The starting design was a nanobody that the modeling could not place with confidence on its target, a DUF4406 domain-containing protein from Leptotrichia.

Target sequence: MKIFISQPMRNKSHANIEQEREKIVSRLKEEYGEIEIIDSVFPMIPGKRNSSLRYLAKSLELMCNADIVVFAQGYEYARGCKIEYECAVKYGLAVKIL

Starting nanobody: QLQLVESGGGLVQAGGSLRLSCTASGSYIQIGWFRQGPGKEREFVASIYWPGGRIYYADSVKGRFTISRDNAKNTLYLQMNSLKSEDTAVYYCAAMRDNNLGDGENHWGKGTRVTVSS

The predicted pose of the binder on its target:
């Protein structure tokens, strides 16, 4: 089972982000058993124009490979997470809200 | 809010070495170096992503350049060895504060010039 995690990260420390992700992954393993988390880490994109939109495009491309898209607490306040949620729902991907 | 200040640029002979520094005033999820040579587009050089500390290099610099960070000083370094004339560029420090990719945006320093003479 391949899982894409939509996690708000703005204004969070590295330790907080890692701790939150570990808790999410542990919870998902408990619920689904054997899982594969889609790697959403990649090199920074050269940003002349519309760099945030280019980052969103990469995120949506990765999301296409998911069996389920999981939205972390606080996703509704992050612009990118909200767009990812809209896309997942309207294009019929399986969605889980934590 | 997030400010990035580069230093360490200069003139160096081919085959030589130079170390660039970037001091950040604020938090970020990923930080790295880009460069823009004369008449060229800005291109990726190297970066560090904080969850897990993953490091990326462009193929053109792999094995010659080393990116590192001093957490206590909130300072990013680029050690450039075996410099070639094609490494001549303005080098920019860049950071992204949010790695939820839909909210990502690059914050840029003003750049530091590196000139490699033959």
């Amino acid at each position: 089972m391949k899982i894409f995690i939509s996690q708000p990260m703005r204004n969070k420390s590295h330790a907080n982000i890692e701790q939150e992700r570990e808790k999410i992954v542990s919870r998902l393993k408990e619920e689904y058993g054997e899982i594969e988390i889609i790697d959403s880490v990649f090199p920074m994109i050269p940003g002349k124009r519309n760099s945030s939109l280019r980052y969103l495009a990469k995120s949506l491309e990765l999301m296409c490979n998911a069996d389920i898209v999981v939205f972390a607490q606080g996703y509704e306040y992050a612009r990118g997470c909200k767009i990812e949620y809209e896309c997942a729902v309207k294009y019929g991907l399986a969605v889980k809200i934590l | 809010q997030l400010q990035l200040v580069e230093s360490g640029g200069g003139l160096v002979q081919a085959g030589g070495s130079l170390r660039l520094s970037c001091t950040a005033s604020g938090s970020y999820i990923q930080i790295g170096w880009f460069r823009q040579g004369p008449g060229k587009e800005r291109e990726f050089v190297a970066s560090i992503y904080w969850p897990g500390g993953r490091i990326y290099y462009a193929d053109s610099v792999k094995g010659r350049f080393t990116i590192s960070r001093d957490n206590a000083k909130n300072t990013l370094y680029l050690q450039m060895n075996s410099l070639k004339s094609e490494d001549t560029a303005v080098y920019y420090c860049a950071a992204m504060r949010d790695n939820n990719l839909g909210d990502g945006e690059n914050h840029w320093g003003k750049g530091t010039r590196v000139t490699v003479s033959s």

All structures here were computed, so every effect on binding is a prediction, not a measurement. Residues are numbered sequentially along each chain, not by an antibody scheme. Each variant carried one substitution and was compared with the template, the best design up to that point.

Asn100 to Glu, in the binder's CDR3 loop, was predicted to impair binding. It replaced a neutral amide with a longer, negatively charged side chain, but neither design had a reliable pose from which to read a cause.

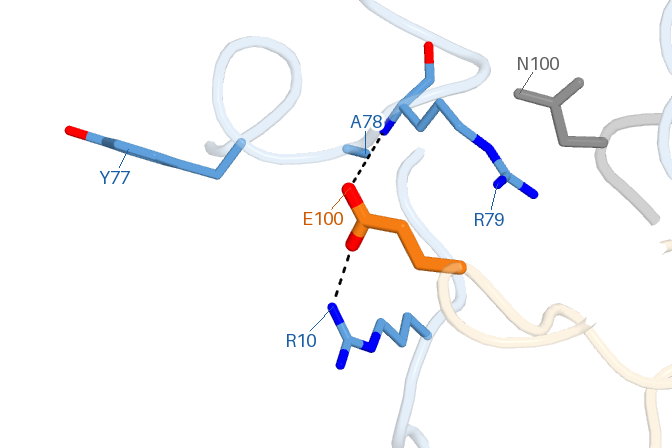
Asn100 to Glu near target Arg10, Tyr77, Ala78 and Arg79, with the old binder laid onto the new pose, the old side chain gray, the new one orange and target residues blue. Only one of the repeated predictions is pictured each time, with dashes for its possible hydrogen bonds; some don't hold up in repeat predictions, and the text doesn't count them.

Asn100 to Ser left predicted binding about the same. Serine is smaller but still neutral and polar, which may be why it was tolerated better than glutamate. The placement remained uncertain.

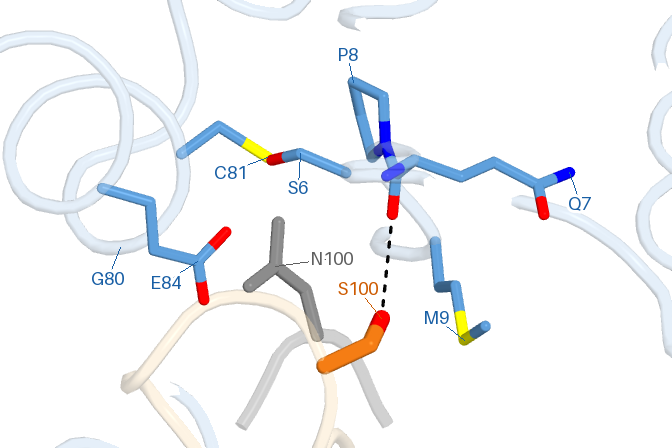
Asn100 to Ser, with target residues including Met9, Gly80 and Glu84.

Ser47 to Tyr, at the start of CDR2, also made no appreciable difference to the prediction. The large aromatic side chain did not settle the pose, and the starting design remained the template.

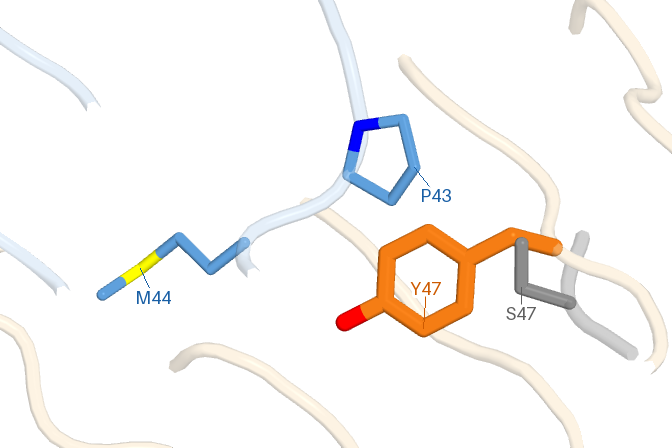
Ser47 to Tyr beside target Pro43 and Met44.

Asp98 to Ile, in CDR3, was predicted to improve binding greatly. The nanobody now took a well-defined pose, with Ile98 resting against target Met9 and Arg10. Methionine and the carbon stem of arginine offer a nonpolar surface, which probably suited isoleucine better than a carboxylate that is costly to remove from water. This variant became the template.

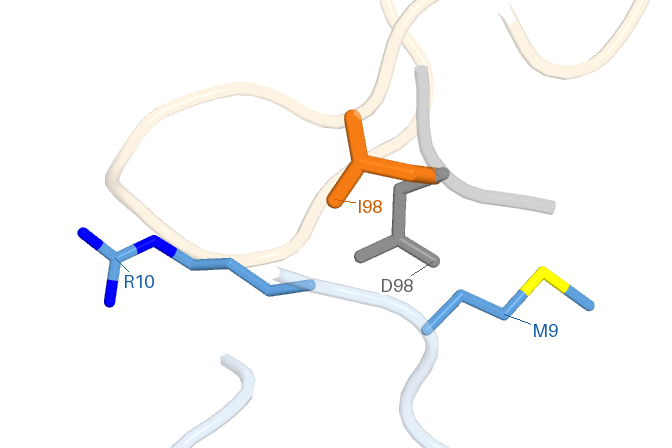
Asp98 to Ile beside target Met9 and Arg10.

Gly102 to Asn, further along CDR3, severely impaired predicted binding. The glycine had only grazed target Arg10 and Ala78, yet without it the pose became uncertain again. The loop may need glycine's unusual backbone freedom, or may have no room for a side chain here.

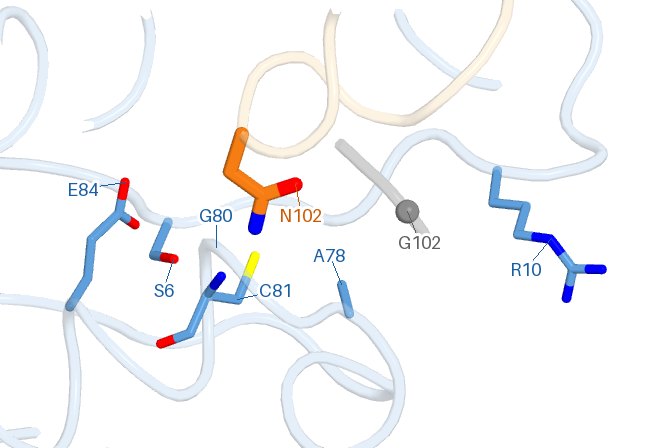
Gly102 to Asn, with the variant laid onto the earlier pose near target Arg10, Ala78 and Gly80.

Gly104 to Lys, also in CDR3, was predicted to improve binding. The backbone kept its hydrogen bond to target Ser52, and the new side chain lay against target Tyr55, although binder Arg54 lost contact with target Val41. Lysine's long, flexible chain can fit along an aromatic ring, a plausible source of the gain. Lys104 joined Ile98 in the template.

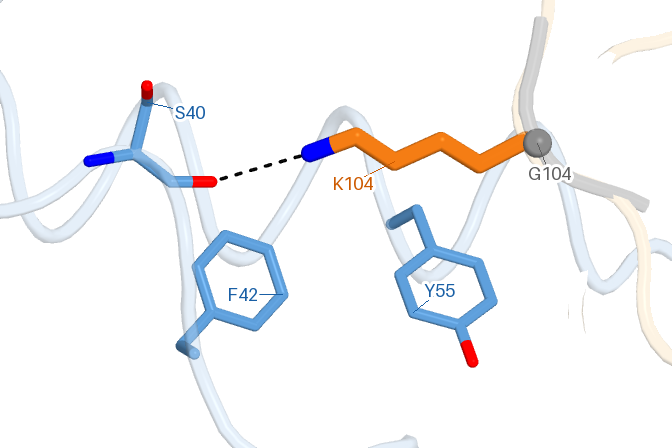
Gly104 to Lys with target Ser40, Phe42 and Tyr55.

With Pro51 to Ile, in CDR2, modeled binding was impaired. Proline had touched target His14 and Ile17, whereas isoleucine touched His14 and Glu18, and binder Arg54 returned to target Val41. Proline's compact, rigid ring may have fitted the loop to this target helix better.

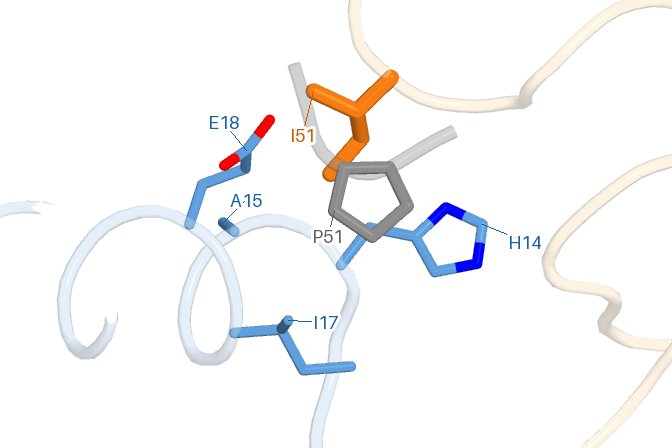
Pro51 to Ile with target His14, Ile17 and Glu18.

Lys104 to Tyr was predicted to impair binding sharply. Locally, tyrosine kept lysine's contacts, reached target Met9 and added backbone bonding with target Ser52. Binder Ile29 and Arg54 also gained contacts. However, binder Pro51 left target Ile17, binder Ile98 left target Arg10, and binder Leu101 lost its backbone bond to target Arg79. Accommodating the ring seems to have cost more elsewhere than it gained.

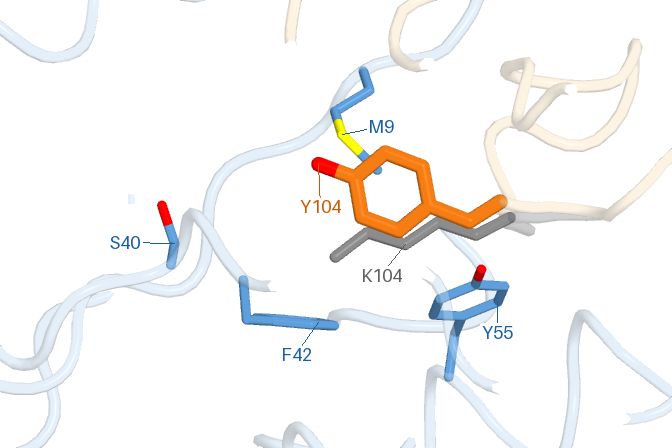
Lys104 to Tyr with target Met9, Phe42 and Tyr55.

Leu101 to Trp, in CDR3, was neutral in the prediction and was not kept. Both residues leaned on target Arg79 and bonded to it backbone to backbone, so the larger side chain found no new partner.

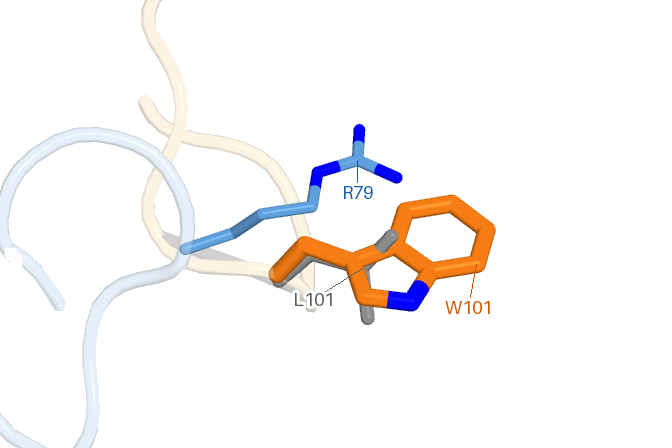
Leu101 to Trp beside target Arg79.

Tyr28 to Phe, in CDR1, was predicted to impair binding. The backbone hydrogen bond to target His14 survived, but binder Pro51 lost contact with target Ile17. The deleted hydroxyl had no evident partner on the target, so its contribution may have been indirect.

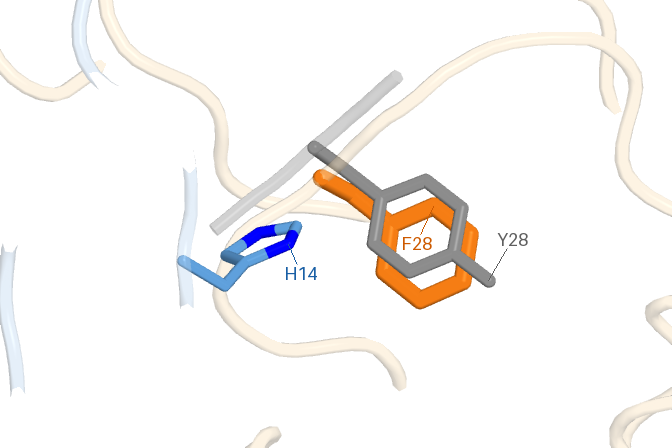
Tyr28 to Phe beside target His14.

Leu101 to Phe left computed binding essentially unchanged. Like tryptophan, phenylalanine preserved both the packing and the backbone bond with target Arg79, suggesting that a ring was tolerated here but offered no advantage. Leucine stayed.

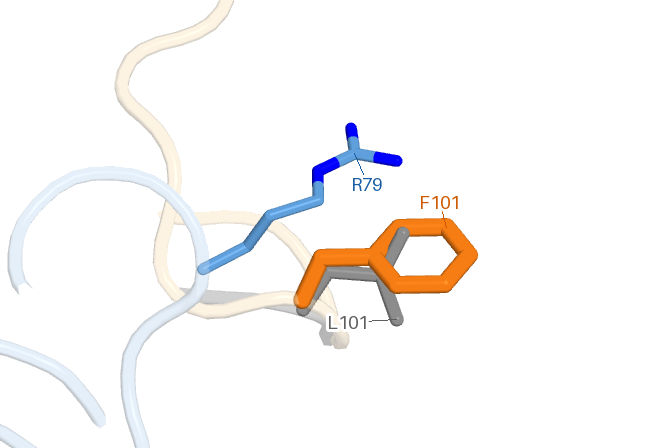
Leu101 to Phe beside target Arg79.

Gly32 to His, in the framework strand after CDR1, was expected to impair binding greatly. Glycine had scarcely met target Met44, while histidine pressed against it. That methionine gained contacts with binder Ala94, Asn106 and Trp108 but lost binder Gln30 and Phe34, and Phe34 also parted from target Ile45. The space left by glycine probably let the methionine seat itself, and filling it rearranged the fit.

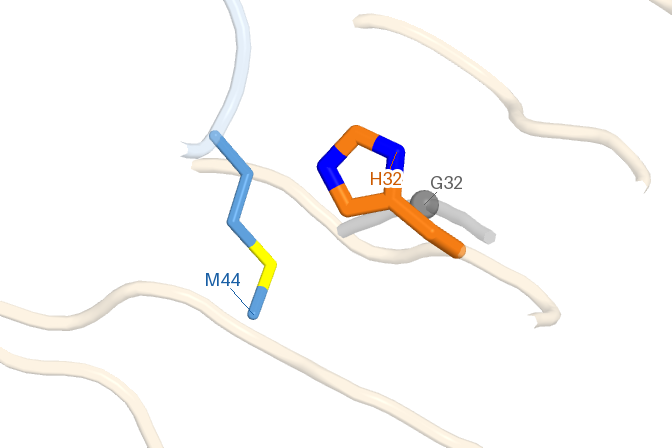
Gly32 to His beside target Met44.

Asp103 to Gln, in CDR3, strongly impaired predicted binding. Aspartate had formed a salt bridge with target Arg79 and a hydrogen bond to the backbone of target Gly80, while touching target Ser52 and Arg79. Glutamine retained only the Ser52 contact. In addition, binder Lys104 lost its bond to target Ser52, and binder Pro51 left target Ile17. A longer, neutral amide apparently could not replace the carboxylate as an anchor for the loop.

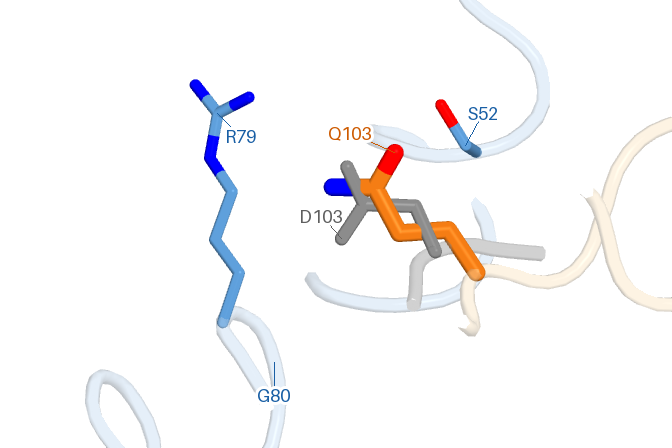
Asp103 to Gln with target Ser52, Arg79 and Gly80.

For Gln30 to Lys, in CDR1, the prediction was a large impairment. Glutamine had hydrogen-bonded to the backbone of target Phe42 and Met44 and lain against Pro43 and Met44. Lysine kept only the Phe42 bond and the Met44 packing, while binder Phe34, Ser47 and Pro51 also lost contacts. An amide can both donate and accept hydrogen bonds, which likely matched this stretch of backbone better than an amine that only donates.

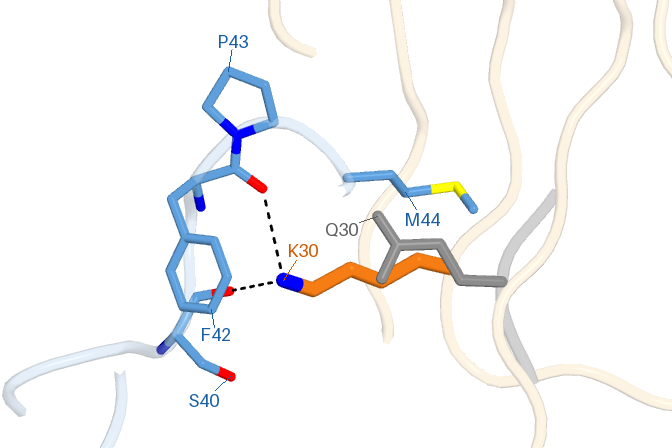
Gln30 to Lys with target Phe42, Pro43 and Met44.

Leu101 to Ile was predicted to impair binding. The contacts did not explain this, since the interactions with target Arg79 persisted and binder Ile29 even reached target Met9. Unlike leucine, phenylalanine and tryptophan, isoleucine branches next to the backbone, which may have strained the loop.

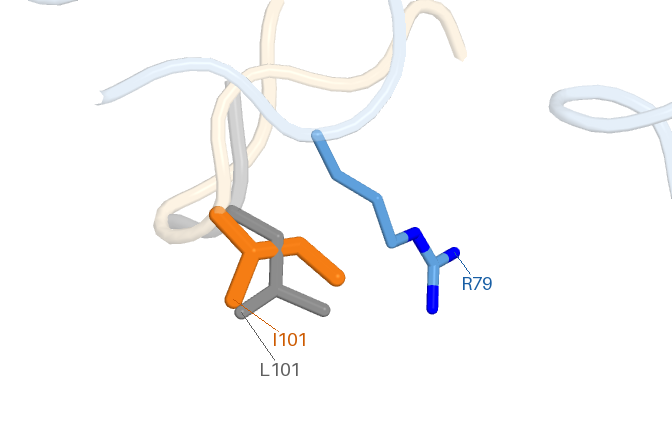
Leu101 to Ile beside target Arg79.

Lys104 to His impaired modeled binding by a wide margin. Histidine still lay against target Tyr55, but the backbone bond to target Ser52 disappeared. New contacts from binder Arg54, Tyr56 and Trp108 to the target loop spanning Val41 to Pro46 did not compensate. The shorter, stiffer side chain may have shifted CDR3.

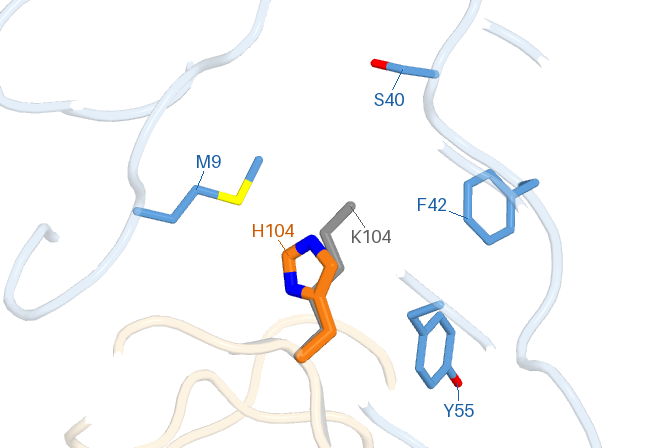
Lys104 to His with target Met9, Phe42 and Tyr55.

Trp50 to Leu, in CDR2, was predicted to improve binding. Both side chains rested on target His14, so the contacts gave no clear reason, though the smaller leucine may have fitted more easily against the helix. Leu50 was carried into the template.

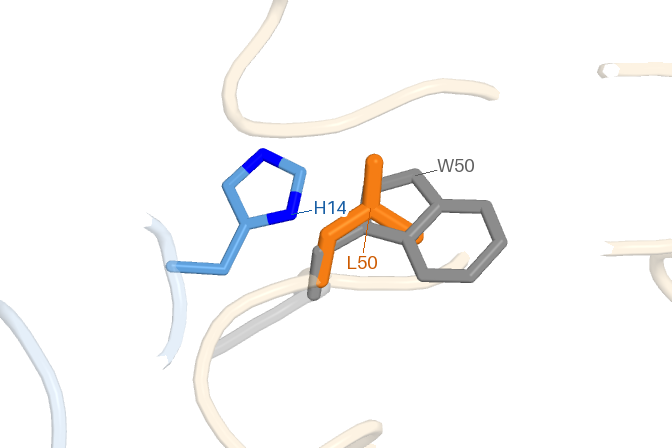
Trp50 to Leu beside target His14.

Lys104 to Ile brought a steep fall in predicted binding. Isoleucine touched target Ser51 and Ser52 as well as Tyr55, and binder Tyr56 gained a bond to target Phe42. Yet the backbone-to-backbone bonds from binder position 104 to target Ser52 and from binder Leu101 to target Arg79 were lost, as was binder Asp103's contact with Ser52. Every replacement for lysine reached target Tyr55, so its advantage probably lay in its flexibility or charge rather than in that contact alone.

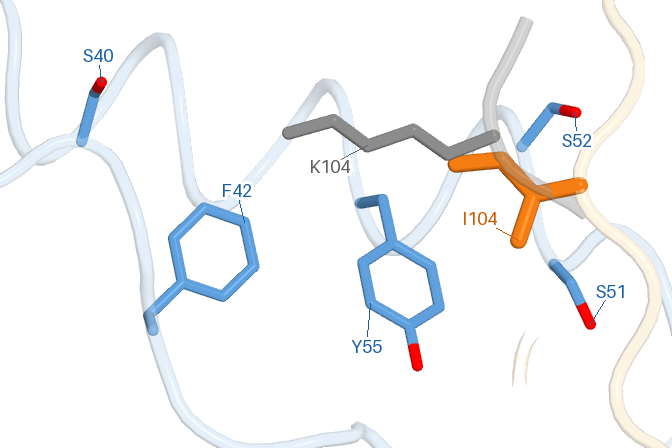
Lys104 to Ile with target Ser51, Ser52 and Tyr55.

Ser47 to Gln had little effect on expected binding. Serine had only brushed target Pro43 and Met44, whereas glutamine sat against Pro43 and bonded to the backbone of target Phe42 and Met44. Binder Gln30 lost its bonds to those same residues, and binder Phe34 left target Ile45. One glutamine appeared simply to take over from the other, and the template kept serine.

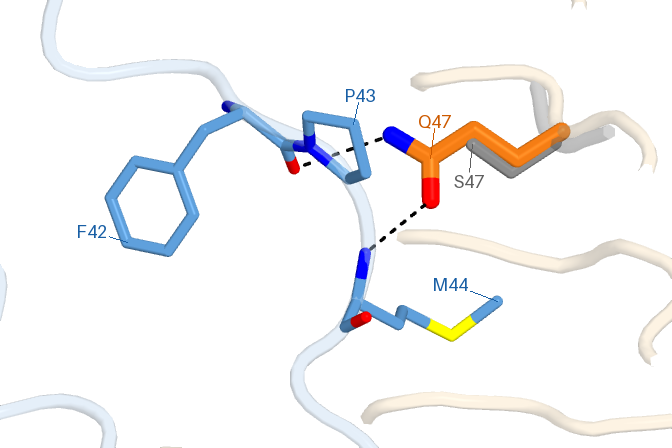
Ser47 to Gln with target Phe42, Pro43 and Met44.

The best design overall combined Trp50 to Leu, Asp98 to Ile and Gly104 to Lys. It had a confidently modeled interface and was predicted to bind far better than the starting nanobody.

Final sequence: QLQLVESGGGLVQAGGSLRLSCTASGSYIQIGWFRQGPGKEREFVASIYLPGGRIYYADSVKGRFTISRDNAKNTLYLQMNSLKSEDTAVYYCAAMRINNLGDKENHWGKGTRVTVSS

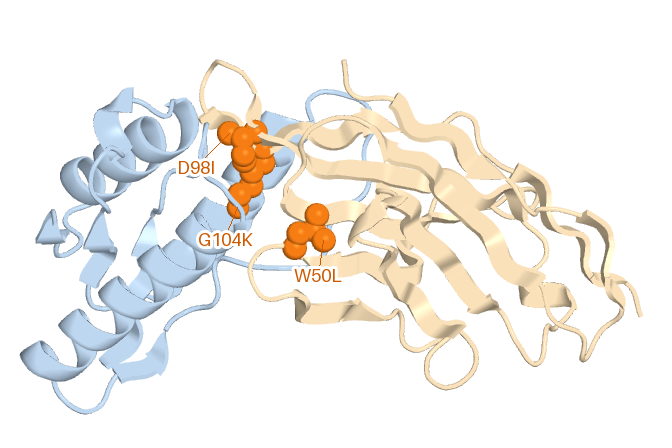
The final complex, with the target pale blue, the binder pale orange and the side chains of binder Leu50, Ile98 and Lys104 as orange spheres.

Against this target, the predictions favored a CDR3 with a hydrophobic residue at binder position 98 facing target Met9 and Arg10, an aspartate at 103 pairing with target Arg79, and a flexible lysine at 104 lying along target Tyr55 while its backbone bonded to target Ser52. Within that loop, they preferred glycine at 102 and accepted leucine or an aromatic residue at 101. The target loop around Met44 was best met by the binder's Gln30 amide, the ring of Phe34 and open space at Gly32. The target helix bearing His14 was best met by binder Tyr28, Leu50 and Pro51.

The predictions argued against adding bulk at binder positions 32 or 102, neutralizing 103, placing lysine at 30, branching next to the backbone at 101 or 104, and putting a ring at 104. They also gave little reward to new contacts that came at the expense of established hydrogen bonds to the target's backbone.